Fitting a nanobody to a Campylobacter thioester hydrolase

This site on a Campylobacter YbgC/YbaW family acyl-CoA thioester hydrolase mixes exposed aromatic and aliphatic side chains with amides and charges. A binder has to cover the greasy parts without stranding the polar groups that it takes out of water.

Target sequence: MRDFIYRVIIPPQAIDMHGHMNNVYYFTLMQEAAFAHSAAVGDTVEAQYKRGEIWLIRKNEAKYIKSAKLMDEIEIHTYTQTEGKATSCRYFEFKKDGELIATGKTEFVYIDLKTNRPKAIPAEIIALYS

Starting nanobody: QVKLEESGGGLVQAGGSLRLSCAASERTFSRSPMAWFRQAPGAEREFVAVIFGFEDFAYYADSVKGRFTISRDNAKVTVYLQMNNLKREDTAVYFCAVNGFNSGGLGPNEFDYWGQGTQVTVSS

Folding the sequences together gives this model.
Amino acid sequence: MRDFIYRVIIPPQAIDMHGHMNNVYYFTLMQEAAFAHSAAVGDTVEAQYKRGEIWLIRKNEAKYIKSAKLMDEIEIHTYTQTEGKATSCRYFEFKKDGELIATGKTEFVYIDLKTNRPKAIPAEIIALYS
Amino acid sequence: QVKLEESGGGLVQAGGSLRLSCAASERTFSRSPMAWFRQAPGAEREFVAVIFGFEDFAYYADSVKGRFTISRDNAKVTVYLQMNNLKREDTAVYFCAVNGFNSGGLGPNEFDYWGQGTQVTVSS
Repeated sequence: MRDFIYRVIIPPQAIDMHGHMNNVYYFTLMQEAAFAHSAAVGDTVEAQYKRGEIWLIRKNEAKYIKSAKLMDEIEIHTYTQTEGKATSCRYFEFKKDGELIATGKTEFVYIDLKTNRPKAIPAEIIALYS
Repeated sequence: QVKLEESGGGLVQAGGSLRLSCAASERTFSRSPMAWFRQAPGAEREFVAVIFGFEDFAYYADSVKGRFTISRDNAKVTVYLQMNNLKREDTAVYFCAVNGFNSGGLGPNEFDYWGQGTQVTVSS
């Protein structure tokens, strides 16, 4: 399952003193969407640990286009793309009523838990997100 | 600035129990992975346990499996470590840590925020 949509209603804890969603909260939502996609395809943190492997975040980026407010219904459209043998990028589009309000990108490295070093992403793991 | 405040350390006899607590000052970490590390005098800081917020999953170092239990209260942004059947080897300063990026890594470099530590001393 390559494409995933995570739906969320913006909660009070996400709102700053000016009534807009805090820019930092976008990173929280990106992580929620990523975990939800991983769970949907069976690549949970528990499953990764059982394999002796883990996805590590190397970099998070966000671009803000329009603000979001309390109780806004947001769709987060996300997918991953293998970049190298051990690296993958996840892309995010935040949409309110079909309108793009922000984008995000997370760079991941696939790690062997025993060595704590990068390892090749197994073909069966890549296939989960295809 | 994020503050992590550990409590519950102290002196205990071998075979005894202690419960550590750590509260984070920022509610934005209510779902972040929270962990305990420890450091004995002259040693490297070592992983003890981690609990995830987006998935009901906890993971333990082999040296503490079956004796320690990590738990969390997401509403209070607080992590707990129940330490049972304590041994002299458990003597260390225990540090609470939060992974602000919500990655699954276990290395100290994967954790962005740290408490000042609480001393646990296990006597014979």

Residues are numbered sequentially along each chain, not by an antibody scheme, and all mutations are in the nanobody. Every structure and outcome here comes from computation, and nothing has been measured at the bench. Each round is compared with the incumbent, the best design so far.

1. Phenylalanine 57 goes to methionine, phenylalanine 101 to tryptophan and glutamate 110 to aspartate. Phe57 rests on target Val45, Glu46 and Tyr49, the Phe101 backbone hydrogen-bonds to target Gln31, and Glu110 touches target Leu56. The combination is computed to be strongly unfavorable. No reliable pose emerges, so the cause cannot be traced.

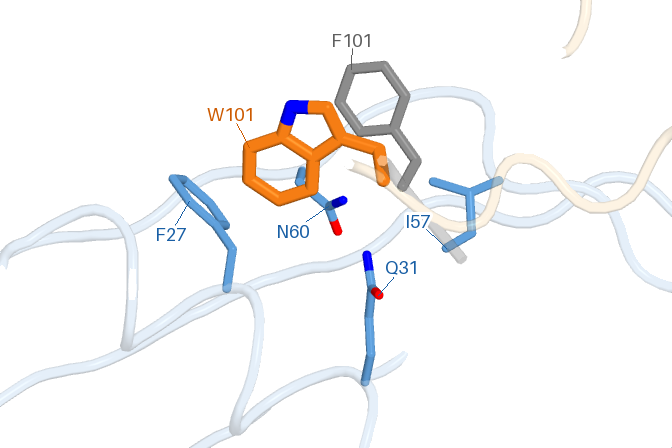
Phenylalanine 101 to tryptophan, overlaid on the earlier pose near target Gln31 and Ile57, with the old side chain gray, the new one orange and target residues blue. Throughout, dashed lines are the polar contacts of just the one model drawn; the text follows the consensus of the predictions, so the two can differ.

2. Phenylalanine 54, which lies against target Glu32 and Phe35, becomes valine. Predicted affinity falls. Valine keeps the Phe35 contact but loses Glu32, probably because it is too short to cover this helix face.

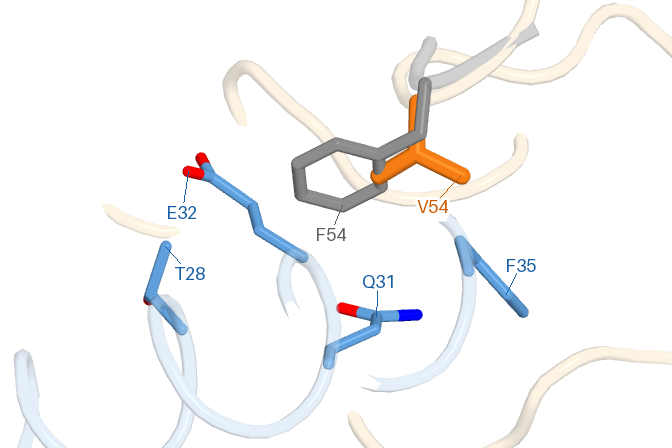
Phenylalanine 54 to valine, with target Glu32 and Phe35.

3. This round changes phenylalanine 101 to leucine, asparagine 102 to glutamine and serine 103 to glycine. Phe101 and Asn102 hydrogen-bond to target Gln31, Asn102 also packs against it and target Phe35, and Ser103 grazes target Leu56 and Ile57. Computed binding is about level. Gln102 still leans on Gln31, while Leu101 and Gly103 only brush the target. The hydrogen bonds vanish, suggesting that they are dispensable here.

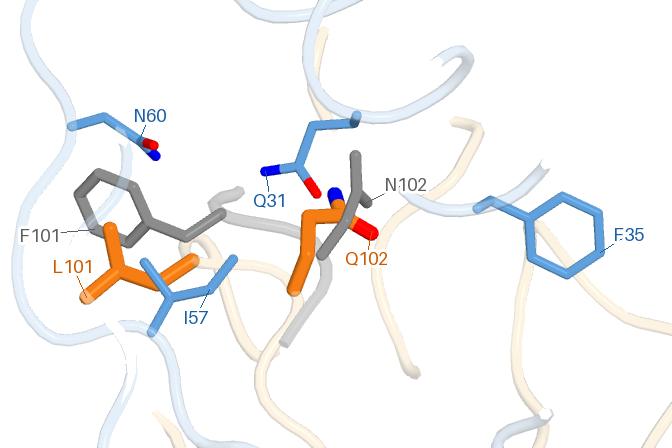
Asparagine 102 to glutamine and phenylalanine 101 to leucine, near target Gln31, Phe35 and Ile57.

4. Tyrosine 59, packed against target Tyr49, becomes phenylalanine. The calculation shows no real preference. The ring keeps its contact, so the hydroxyl appears to add little.

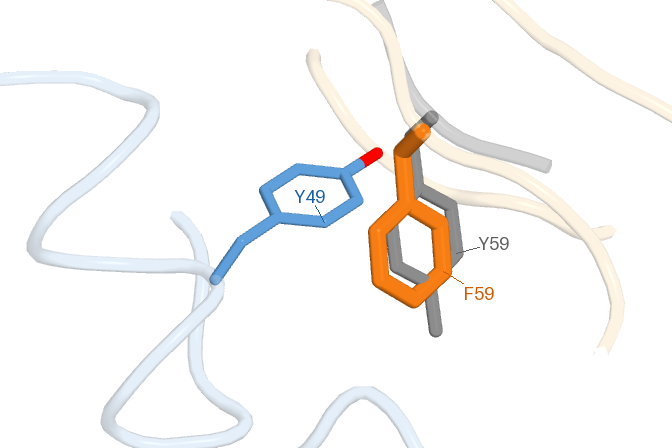
Tyrosine 59 to phenylalanine, beside target Tyr49.

5. The mutations are glutamate 55 to leucine, phenylalanine 57 to tyrosine and phenylalanine 101 to isoleucine. Glu55 touches target Thr44 and Val45 and hydrogen-bonds to the backbone of Val45 and Glu46, despite Glu46's like charge. Phe57 and Phe101 sit as in round 1. The variant is predicted to bind far worse and has no dependable pose. Leucine cannot make glutamate's side-chain hydrogen bonds, a plausible cost, but any of the mutations could be responsible.

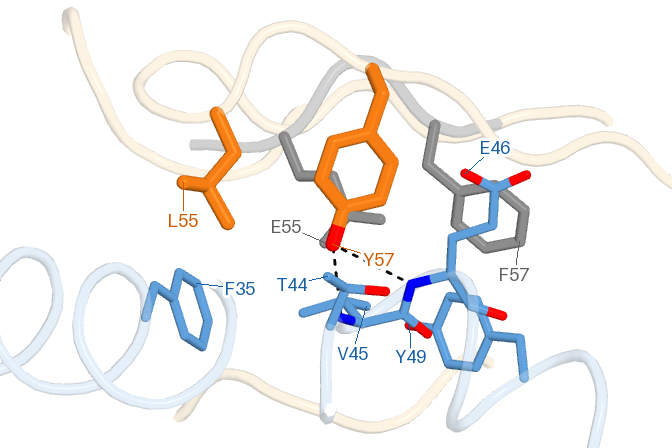
Phenylalanine 57 to tyrosine and glutamate 55 to leucine, near target Thr44, Val45, Glu46 and Tyr49.

6. Glycine 107 in CDR3, which has no stable target contact, becomes aspartate. Computed binding goes up sharply, and this becomes the incumbent. Asp107 packs against target Asn116 and hydrogen-bonds to it. Nearby, the backbone bond to target Tyr49 passes from Gly104 to Gly105, and Leu106 leaves that ring. The gain may reflect both the new polar partner and a less flexible loop.

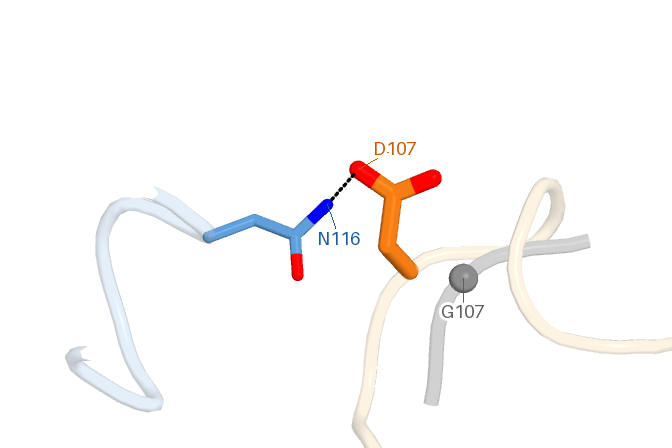
Glycine 107 to aspartate, beside target Asn116.

7. Glycine 104, in light contact with target Tyr49, Ile54 and Leu56, becomes tyrosine. The calculation disfavors it. Tyr104 packs on target Val45 and Ile54 and takes back the backbone bond to Tyr49, which Leu106 touches again, but Asp107 loses its packing on target Asn116. The bulk seems to undo the previous loop arrangement.

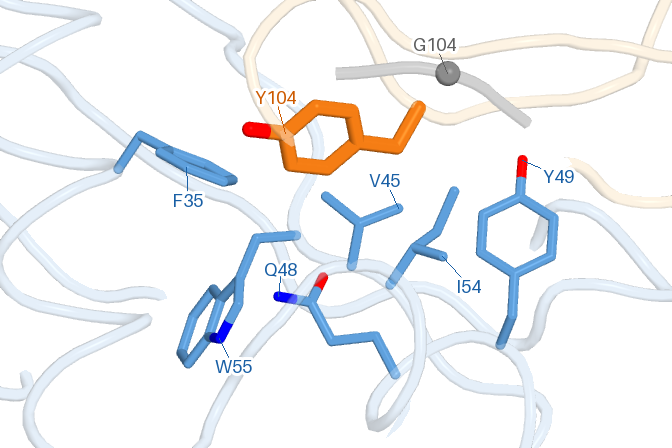
Glycine 104 to tyrosine, among target Val45, Tyr49 and Ile54.

8. Serine 30 goes to glycine, serine 32 to tyrosine and phenylalanine 52 to tyrosine. Neither CDR1 serine holds a steady contact, while Phe52 in CDR2 meets target Val45 and Tyr49. Predicted affinity rises, and all three are carried forward. Tyr32 packs on and hydrogen-bonds to target Thr28. Tyr52 adds target Phe35 and a hydrogen bond to Tyr49, while Gly30 makes no steady contact. Elsewhere, binder Thr28 gains target Tyr25, and Phe54 gains target Tyr6 and Ala36. Tyrosine's pairing of ring and hydroxyl plausibly suits this mixed surface, though no mutation is tested alone.

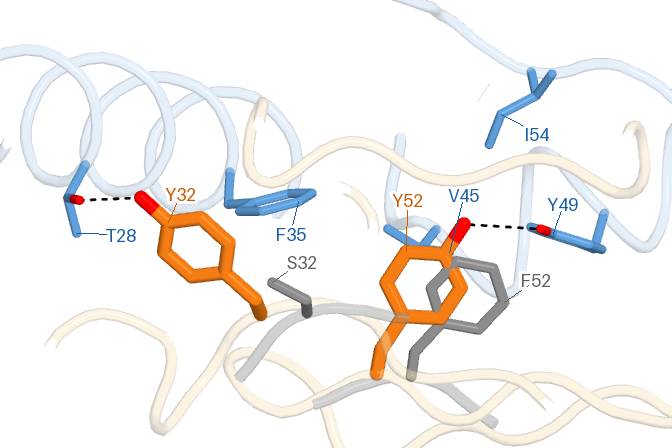
Phenylalanine 52 to tyrosine and serine 32 to tyrosine, with target Thr28, Phe35, Val45 and Tyr49.

9. Next come glycine 100 to leucine and phenylalanine 101 to leucine. Gly100 has no lasting contact, and Phe101 now rests on target Ile57. Computed binding drops steeply. Both leucine backbones bond to target Gln31, but Asn102 loses its own backbone bond there, and Phe54 leaves target Tyr6. Leu101 was tolerated in round 3, in a different setting, so suspicion falls on replacing the glycine.

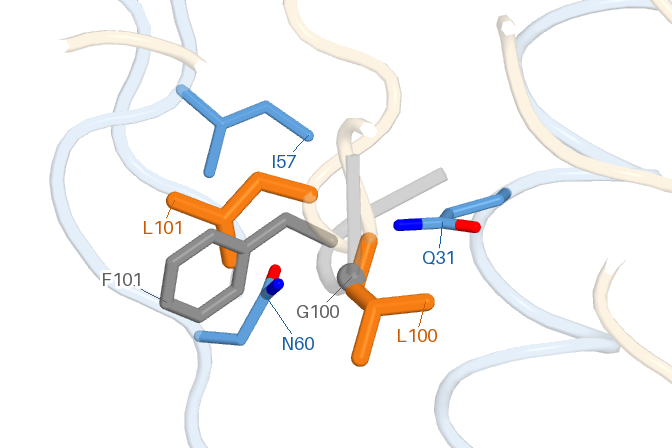
Phenylalanine 101 to leucine and glycine 100 to leucine, near target Gln31 and Ile57.

10. Glycine 104 becomes tryptophan and glutamate 110 becomes phenylalanine. The first skims target Leu56 and the second packs against it. The pair is strongly disfavored by the calculation. Phe110 keeps Leu56, and Trp104 reaches target Phe35, Trp55, Ile57 and Phe108. However, Arg31 loses its salt bridge to target Glu32, Phe54 loses target Tyr6, and Asn102 loses its backbone bond to target Gln31. As in round 7, a large ring at 104 may displace better contacts, though the missing carboxylate could also matter.

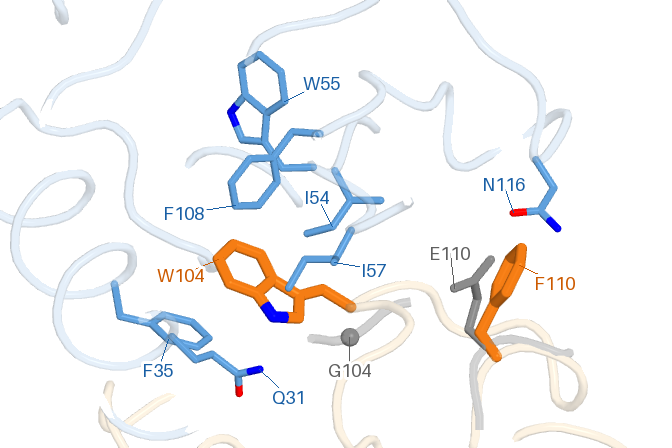
Glycine 104 to tryptophan and glutamate 110 to phenylalanine, with target Phe35, Trp55, Ile57 and Phe108.

11. Arginine 31, salt-bridged to target Glu32, goes to tyrosine, and tyrosine 59, on target Tyr49, goes to isoleucine. Predicted affinity falls a long way, and no credible pose remains. Losing the charge pair or the flat ring could each explain it.

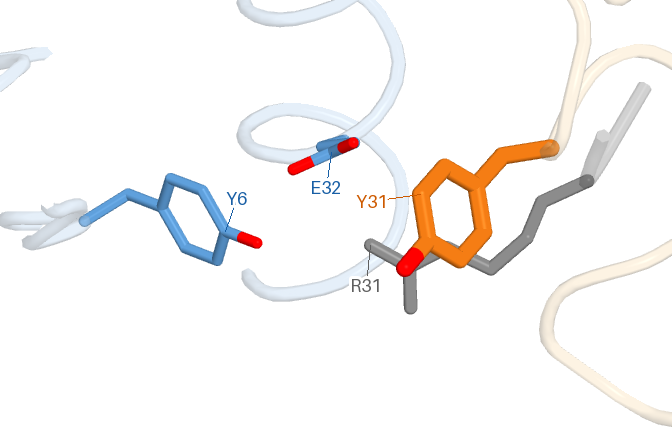
Arginine 31 to tyrosine, near target Tyr6 and Glu32.

12. The binder's threonine 28 becomes serine and asparagine 102 becomes leucine. The threonine touches target Tyr25, and Asn102 packs on target Gln31 and bonds to it through its backbone. This design is predicted to bind much worse. Ser28 holds no steady contact, Leu102 keeps only the packing, Tyr32 lets go of target Thr28, and Phe54 leaves target Tyr6. CDR1 seems to loosen, though either mutation could be the cause.

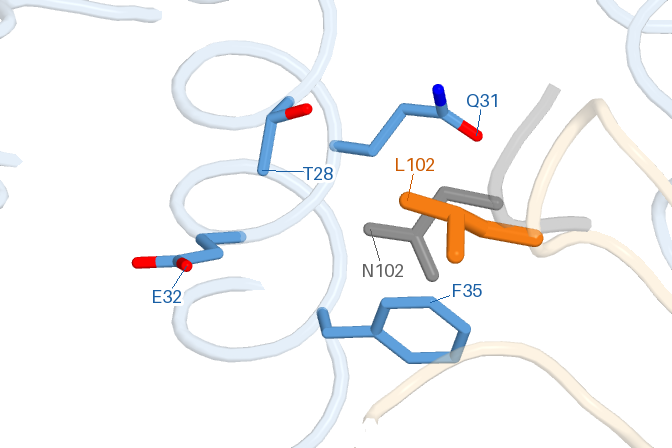
Asparagine 102 to leucine, near target Thr28, Gln31 and Phe35.

13. Tyrosine 59, still against target Tyr49, becomes histidine. Predicted affinity is essentially unchanged, and the incumbent stays. His59 keeps the contact, although Ser103 slips off target Ile57. With round 4, this suggests that various flat rings serve here.

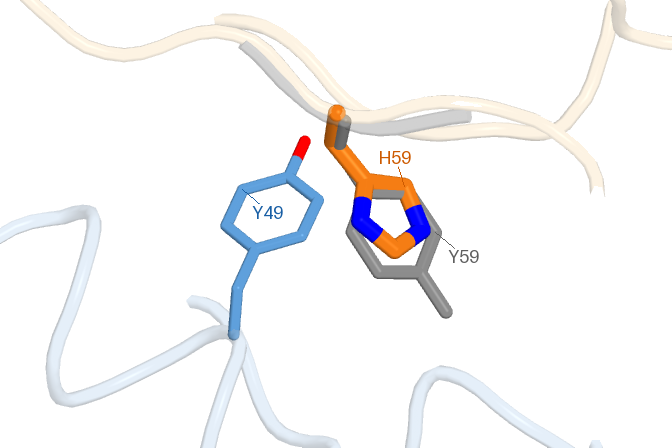
Tyrosine 59 to histidine, beside target Tyr49.

14. Arginine 31 goes to leucine, glycine 105 to histidine and aspartate 107 to asparagine. Arg31 pairs with target Glu32, the Gly105 backbone bonds to target Tyr49, and Asp107 only grazes target Asn116 in this incumbent. The set is computed to be very unfavorable. All three new residues make only glancing contact, and CDR1 loses packing on target Tyr25 and Thr28. The lost salt bridge and backbone bond are both reasonable suspects.

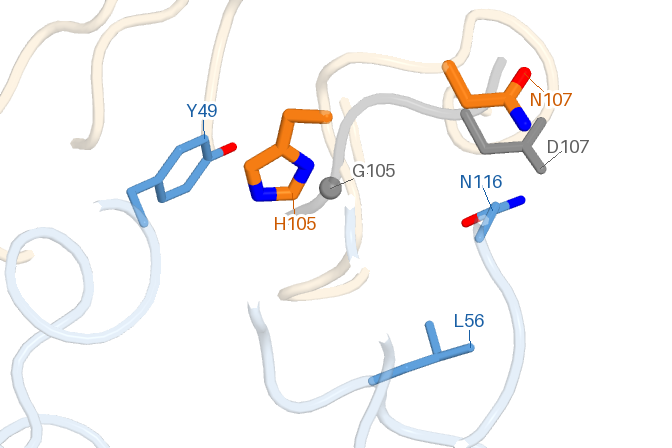
Glycine 105 to histidine and aspartate 107 to asparagine, with target Tyr49, Leu56 and Asn116.

15. The binder's threonine 28, on target Tyr25, becomes asparagine, and its aspartate 56, with no steady contact, also becomes asparagine. The calculation favors the pair, which makes the new incumbent. Asn28 keeps Tyr25 and Asn56 stays free, so the contacts do not explain the gain. Removing a negative charge may help against an acidic surface.

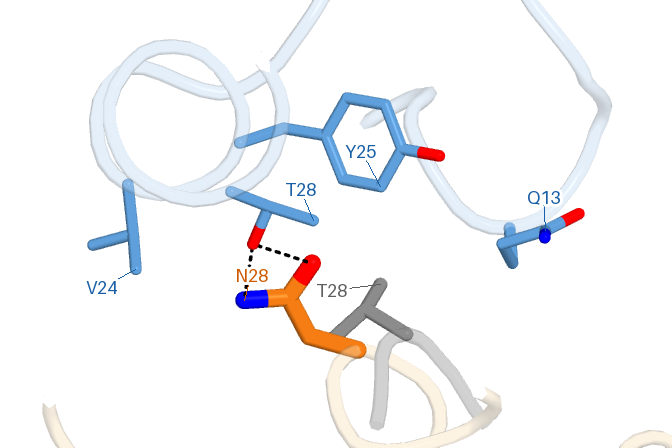
Threonine 28 to asparagine, near target Gln13, Val24 and Tyr25.

16. Phenylalanine 54, now nestled among target Tyr6, Glu32, Phe35 and Ala36, becomes lysine. Computed binding goes down drastically, leaving no trustworthy pose. Although lysine could in principle pair with Glu32, this patch seems to need a broad nonpolar ring, consistent with round 2.

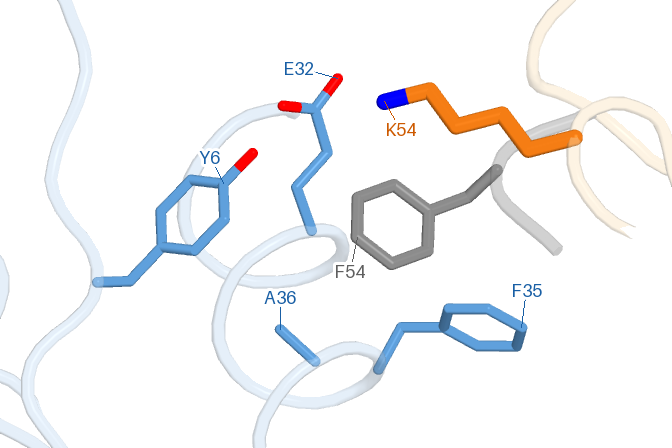
Phenylalanine 54 to lysine, among target Tyr6, Glu32, Phe35 and Ala36.

The best design is the incumbent from round 15, which carries Asn28, Gly30, Tyr32, Tyr52, Asn56 and Asp107. It has a confidently modelled interface and is predicted to bind far better than the start.

Final nanobody: QVKLEESGGGLVQAGGSLRLSCAASERNFGRYPMAWFRQAPGAEREFVAVIYGFENFAYYADSVKGRFTISRDNAKVTVYLQMNNLKREDTAVYFCAVNGFNSGGLDPNEFDYWGQGTQVTVSS

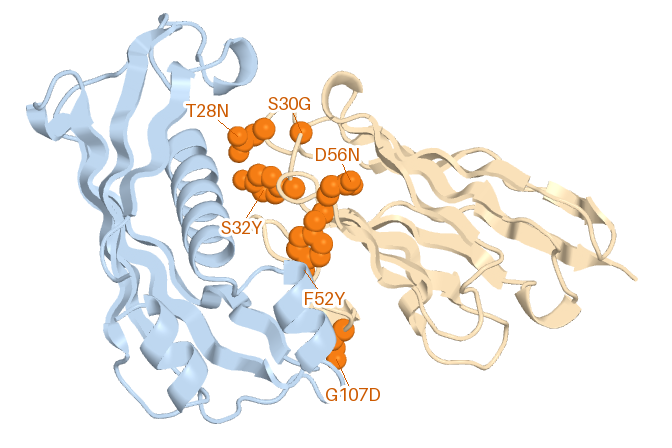
The final complex, with the target pale blue, the binder pale orange and side chains that differ from the start as orange spheres.

The predictions favor aromatic cover for this target's helices: binder Phe54 over target Phe35 and its neighbors, and binder Tyr52, Phe57 and a flat ring at 59 around target Tyr49. Polar anchors accompany that cover. Binder Asp107 by target Asn116 is the only mutation shown to help the prediction on its own. Less directly supported are binder Arg31 against target Glu32, Tyr32 on target Thr28, Glu55 at the backbone of target Val45 and Glu46, and Glu110, which in the final model pairs with target Arg58.

The calculations argue against a small or charged side chain at binder position 54 and a large ring at 104. More tentatively, they favor keeping the binder's Arg31, Gly100 and Gly105, since the extra contacts of a bigger or greasier side chain can come at the expense of those already in place.